# Reshaping a nanobody against an FMN-binding domain protein

The target is an FMN-binding domain-containing protein from Eubacteriales, or possibly one domain of it. The modelled site consists mainly of β-strands and their adjoining loops.

Target sequence: MSVCLLVALTACGGTSQSKLQDGTYEGQSTPDSRGGYGIVKIEVKDGKIESAEFLQYNADGSLKDESYGKDSGEENYKKAQAALEASKQYAEKLVETQDVEKVDSITGATSSWKAFQEAAKDALAKAKGGK

Starting nanobody, 123 residues: QVQLQESGGGLVQPGGSLRLSCAASGFTLSSYNMNWVRQAPGEGREWVSSIWGNSGGTYYADSVKGRFTIARDNVKNTLYLLMDSLKSDDTAVYYCARTDISASSRRTPKVSWGQGTQVTVSS

Modelled complex:
Amino acid sequence: MSVCLLVALTACGGTSQSKLQDGTYEGQSTPDSRGGYGIVKIEVKDGKIESAEFLQYNADGSLKDESYGKDSGEENYKKAQAALEASKQYAEKLVETQDVEKVDSITGATSSWKAFQEAAKDALAKAKGGK
Amino acid sequence: QVQLQESGGGLVQPGGSLRLSCAASGFTLSSYNMNWVRQAPGEGREWVSSIWGNSGGTYYADSVKGRFTIARDNVKNTLYLLMDSLKSDDTAVYYCARTDISASSRRTPKVSWGQGTQVTVSS
Repeated sequence: MSVCLLVALTACGGTSQSKLQDGTYEGQSTPDSRGGYGIVKIEVKDGKIESAEFLQYNADGSLKDESYGKDSGEENYKKAQAALEASKQYAEKLVETQDVEKVDSITGATSSWKAFQEAAKDALAKAKGGK
Repeated sequence: QVQLQESGGGLVQPGGSLRLSCAASGFTLSSYNMNWVRQAPGEGREWVSSIWGNSGGTYYADSVKGRFTIARDNVKNTLYLLMDSLKSDDTAVYYCARTDISASSRRTPKVSWGQGTQVTVSS
């Protein structure tokens, strides 16, 4: 909390916050139209993303699982389940690329991609010494 | 200790208005994402509205957009739901809720709930 922080915050902050700090971090997306949300959990080791997990929840806090989309008819249920399955790749791609900006949207899982992007960036901001 | 206390419910005619309050203690309300959730008899819980702690961004279920407004008073540490143009379908117990990102050993985020306040829309 020295004079350096008060006078040269951008320099000190920029340098100290450019790399991921080792630890475990969680980030949360904004809600979808039904109040559902995503959580990304990351583990950082040696300045790199060692593992990542993407979980999606209904507004009541229950996990989106094999019942997701069931009440929307057979065709929509199949699409919902395919989207849920495809979205598991987002966390894998984050670990592979080490860069959330290189995790591309998958056709049919665009809503999950938006939730992933928000939650992952929230977690990574914490890993860079943010809130 | 996190505590959430709802008030302001009651009986109202269709087209009427109510303001719900949720007094929060044990945490700074503006530092967390806060929600209103409702439950009609014999039904599951339905998300109504959220306000994001850091950004102040507000979000609404399609069923209430244009009729309900979520707001907070950071001095009083109180969350509000301003409900206009009420319909019979809005009859429910309304809960104030705080969503925590739980410890990594739990897969479901912890949600802290108030006790609820009854809203009844009846002619």

Structures and outcomes alike are computed, not measured: each effect comes from comparing predicted interfaces. Every variant is judged against the parent sequence, the best design so far. Numbering is sequential along each chain, not an antibody scheme.

## Y59→T/T108→Q

Problem: Binder Y59 in CDR2 rests on target T30 and P31, while T108 in CDR3 grazes target Y57. What happens with a smaller threonine at 59 and a longer glutamine at 108?

Solution: The variant ranks lower and cannot be placed reliably. Losing the ring against target P31 may matter, since aromatic faces pack well on proline.

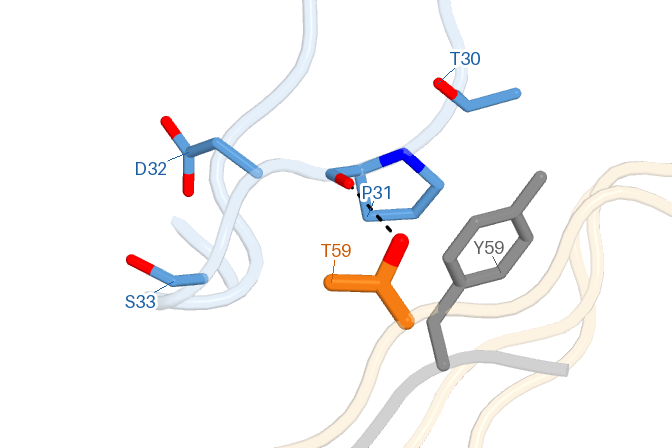
Y59→T beside target T30, P31, D32 and S33, with the old side chain gray, the new one orange and target residues blue. Here and below, any dashes link polar atoms that lie close in one sampled model; the text counts only contacts that most of the models share.

## Y59→D/T99→E/S104→H

Problem: Binder Y59 covers target T30 and P31. In CDR3, T99 brushes target Q28 and Y37, and S104 brushes target K41. How do two acids and a histidine fare?

Solution: They rank lower, with no dependable pose. Aspartate is probably a poor substitute for the ring, though any of the changes could be responsible.

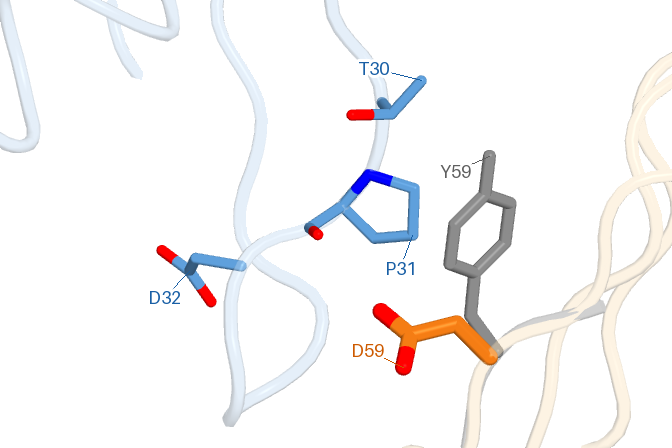
Y59→D, overlaid on the parent's pose, near target T30, P31 and D32.

## S104→L/R107→W

Problem: In CDR3, S104 only just reaches target K41, and R107 only just reaches target Y57. What do two hydrophobic replacements do?

Solution: This variant ranks higher and becomes the parent sequence. Binder W107 lies against target K41, E53 and L55, and backbone hydrogen bonds link it to target Y57 and binder L104 to target K41. Framework W113 gains target D60, while binder W52 loses target P31. Fuller coverage of the strands probably helps.

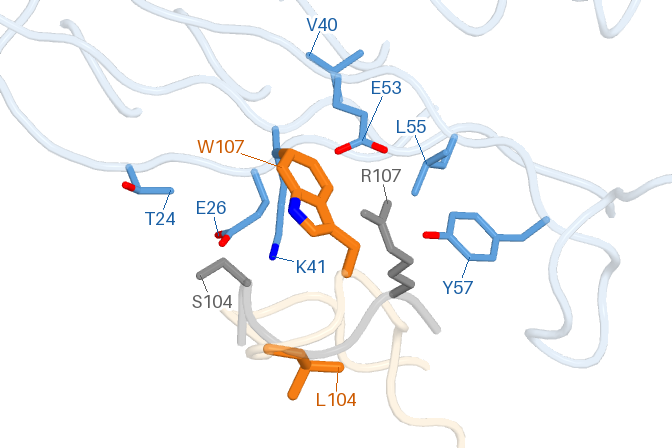
R107→W and S104→L near target T24, E26, K41, E53, L55 and Y57.

## W52→F/A103→I/W107→R

Problem: W52 in CDR2 touches target Q28, S29 and T30. In CDR3, A103 has no stable partner, and W107 holds its new strand contacts. What follows from a smaller ring, a larger aliphatic group and arginine's return?

Solution: The design ranks far higher, and all three changes carry forward. Binder F52 meets target Q28, T30 and P31. Binder I103 packs against target I39 and makes a backbone hydrogen bond with target E26, which binder S102 now hydrogen-bonds too. Binder R107 keeps target L55 and Y57 and forms a salt bridge with target E53. Nonpolar packing and charge pairing plausibly share the credit.

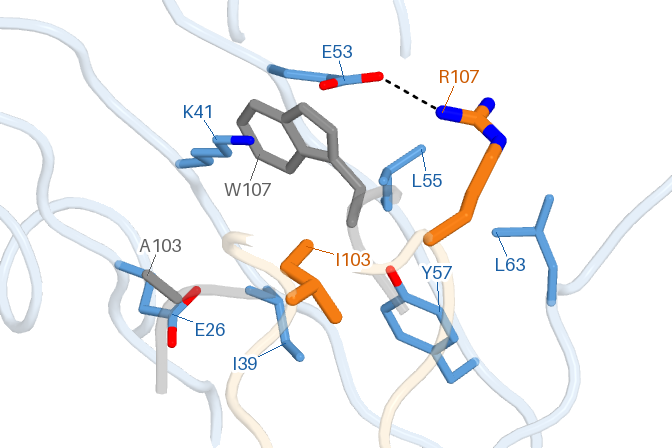
W107→R and A103→I near target E26, I39, E53, L55 and Y57.

## L104→T/P109→L

Problem: In CDR3, L104 now sits on target T24 and E26, and P109 on target Y37 and Y57. How do threonine and leucine compare?

Solution: The pair ranks lower. Binder L109 contacts target I39, Y57 and G61, bonding backbone to backbone with the glycine, but binder T104 has no lasting contact and S102 loses its hydrogen bond. Those losses seem to outweigh the gains.

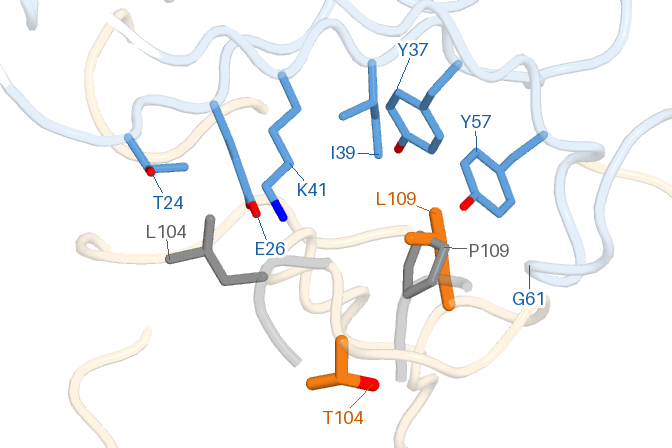
P109→L and L104→T near target T24, E26, Y37, I39, Y57 and G61.

## F52→Y/Y59→N

Problem: Binder F52 and Y59 share target T30 and P31, with F52 also on target Q28. What if one ring gains a hydroxyl and the other becomes an amide?

Solution: The variant ranks far lower, and its placement is uncertain. Lost aromatic packing at 59 would fit the earlier results, though the hydroxyl may also interfere.

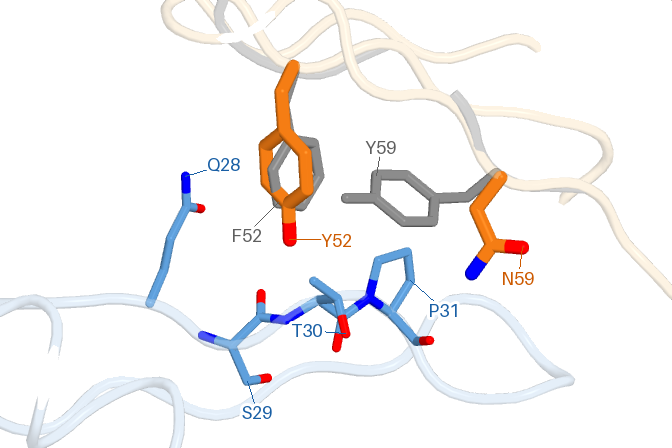
F52→Y and Y59→N, overlaid on the parent's pose, beside target Q28 through P31.

## R107→F/V111→I

Problem: Binder R107 engages target E53, L55 and Y57, while V111 in CDR3 skims target D60 and G61. What do phenylalanine and isoleucine bring?

Solution: Together they rank far lower. Binder I111 settles on target D60, but binder F107 finds no steady partner. Losing arginine's salt bridge and backbone hydrogen bond is a likely cause.

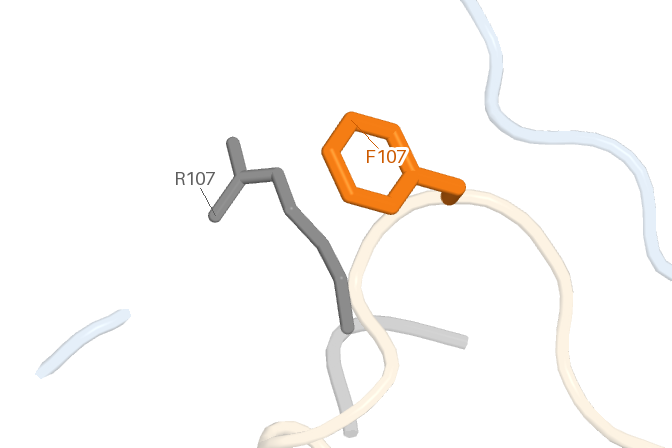
R107→F, with the old binder overlaid on the new pose and no target residue close enough to draw.

## I103→A/V111→F

Problem: Binder I103 contacts target I39 and E26, and binder V111 lies at the edge of target D60 and G61. What comes of shrinking the first and enlarging the second?

Solution: A far lower rank results, without a trustworthy pose. Alanine probably gives up the packing on target I39, and the added ring may fit poorly.

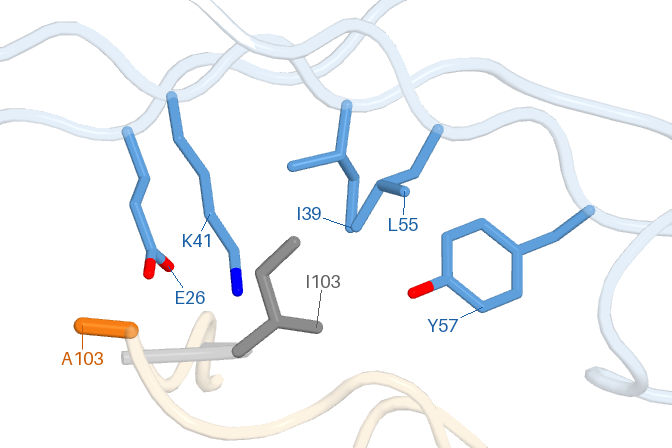
I103→A near target E26, I39, K41, L55 and Y57.

## N54→D/S105→K

Problem: N54 in CDR2 lightly touches target Q28, and S105 in CDR3 has no consistent contact. Does charging both matter?

Solution: The variant ranks higher and is the new parent sequence. Binder L104 gains packing on target K41, yet binder K105 has no steady partner and D54 sits near the like-charged target D122. The changed residues' own contacts do not explain the gain.

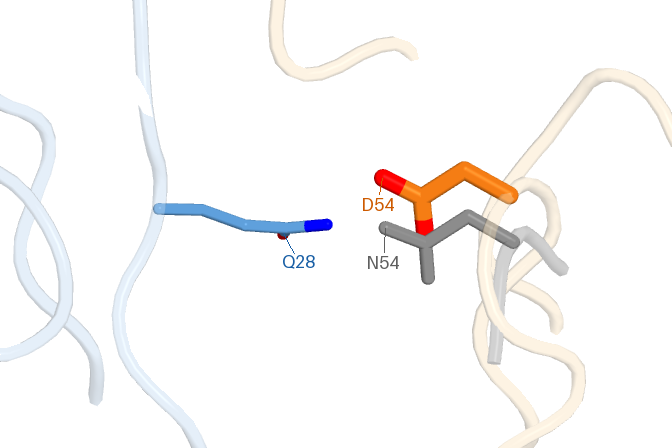
N54→D beside target Q28.

## F52→R/L104→N

Problem: Binder F52 covers target Q28, T30 and P31, and binder L104 covers target T24, E26 and K41. How do polar replacements suit these largely polar neighbours?

Solution: They rank far lower, and no reliable arrangement emerges. Polar residues also present carbon surfaces, which phenylalanine and leucine may cover better.

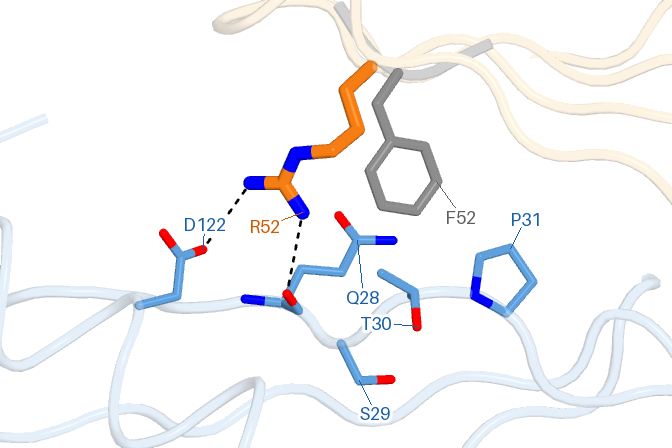
F52→R near target Q28 through P31 and D122.

## L104→H/T108→D

Problem: Binder L104 spans target T24, E26 and K41, while binder T108 now leans on target Y57. What is the effect of histidine and aspartate?

Solution: This design ranks far below the parent sequence. Binder H104 makes a backbone hydrogen bond with target K41 but lacks leucine's packing, and binder D108 scarcely reaches target Y57. Reduced packing at both places is the likely cost.

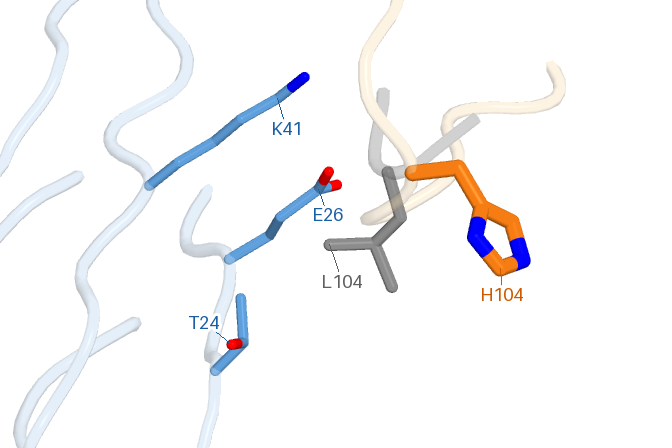
L104→H beside target T24, E26 and K41.

## I103→A/L104→E

Problem: Binder I103 and L104 together cover target T24, E26, I39 and K41. Where does an alanine and glutamate pair rank?

Solution: It ranks far lower. Binder A103 keeps the backbone bond with target E26 but loses target I39. Binder E104 makes no stable contact, perhaps repelled by target E26. A new salt bridge from binder R106 to target E53 does not compensate.

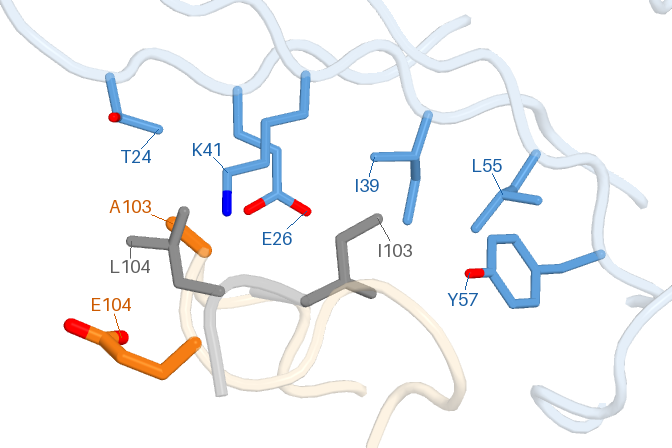
I103→A and L104→E near target T24, E26, I39 and K41.

## I101→L/I103→V

Problem: In CDR3, I101 rests on target Q28, and I103 contacts target I39 and E26. What do two conservative changes do?

Solution: The variant ranks far lower. Binder L101 adds target Y37 and I39, but binder V103 no longer packs on that isoleucine. Binder S102 loses its hydrogen bond, and L104 leaves target T24 and K41. Exact side-chain shape appears to seat this loop.

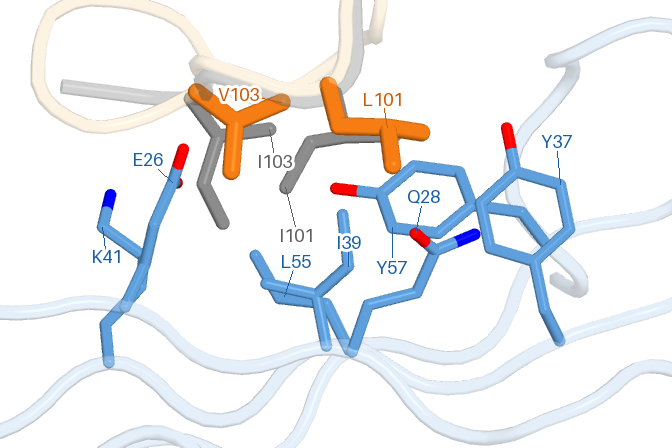
I103→V and I101→L near target E26, Q28, Y37 and I39.

## F52→N/T108→K/P109→K

Problem: Binder F52 meets target Q28, T30 and P31. Binder T108 and P109 share target Y57, and the proline also touches target Y37. How do an amide and two lysines fare?

Solution: They rank far lower, leaving the pose unresolved. Removing the aromatic ring and putting flexible, charged chains against the tyrosines may disturb both patches.

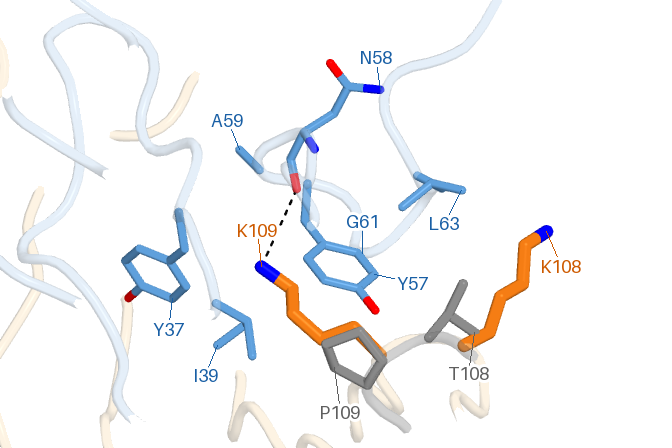
P109→K and T108→K near target Y37, I39, Y57 and G61.

## F52→W/D54→N/L104→E

Problem: Binder F52 touches target Q28, T30 and P31, binder D54 is near target D122, and binder L104 covers target T24, E26 and K41. What if CDR2 reverts while 104 turns acidic?

Solution: The combination ranks far lower. Binder W52 adds target S29 and N54 removes the like-charge pairing, but binder E104 merely grazes target E26 and K41. Losing leucine is a plausible cause, although the reversions may contribute.

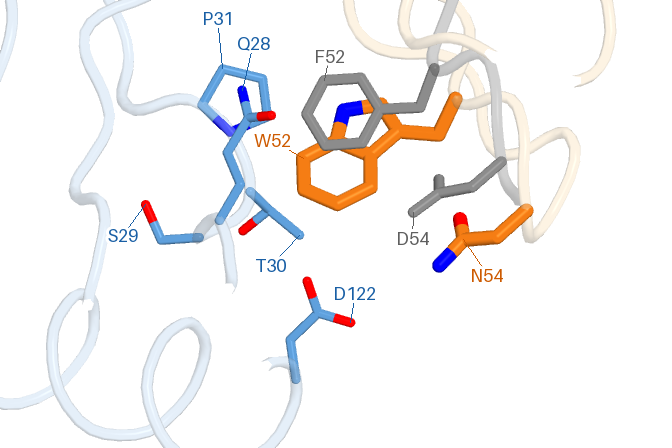
F52→W and D54→N near target Q28 through P31 and D122.

## I103→A/P109→L

Problem: Binder I103 contacts target I39 and E26, and binder P109 lies against target Y37 and Y57. What happens when bulk moves from 103 to 109?

Solution: The result ranks far lower. Binder L109 again reaches target I39, Y57 and G61, but binder A103 makes only glancing contacts, and binder S102 and T108 lose their partners. Covering target I39 from elsewhere apparently cannot replace isoleucine at 103.

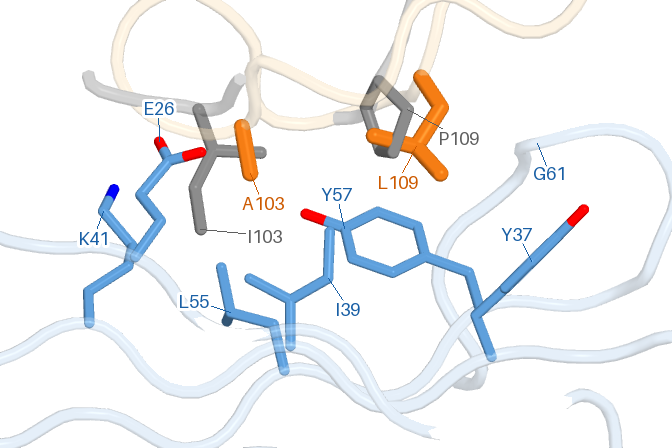
P109→L and I103→A near target E26, Y37, I39, Y57 and G61.

## What the target wants

The best design carries W52→F/N54→D/A103→I/S104→L/S105→K. It ranks far higher than the start, and its interface is predicted with confidence.

Final sequence: QVQLQESGGGLVQPGGSLRLSCAASGFTLSSYNMNWVRQAPGEGREWVSSIFGDSGGTYYADSVKGRFTIARDNVKNTLYLLMDSLKSDDTAVYYCARTDISILKRRTPKVSWGQGTQVTVSS

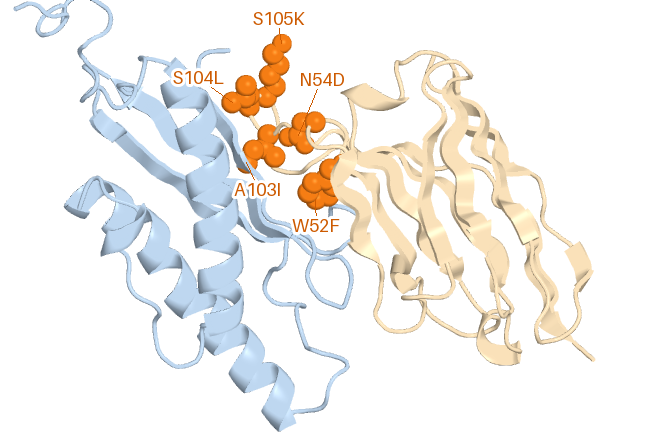
The final complex, with the target pale blue, the binder pale orange and side chains that differ from the start as orange spheres.

Because changes always come in groups, lessons about single positions are inferences. Around target P31, the predictions favor aromatic binder residues: framework W47, with F52 and Y59 in CDR2.

Across the strands, they favor isoleucine at binder 103 against target I39 and leucine at 104 over target T24, E26 and K41, with binder S102 hydrogen-bonded to target E26. Arginine at binder 107 pairs with target E53, and compact binder T108 and P109 sit on target Y57. Binder D54 and K105 are favored together, for unclear reasons.

The predictions argue against removing the CDR2 rings, shortening 103, making 104 polar, charging 108 or replacing the proline at 109, even when a replacement adds contacts of its own.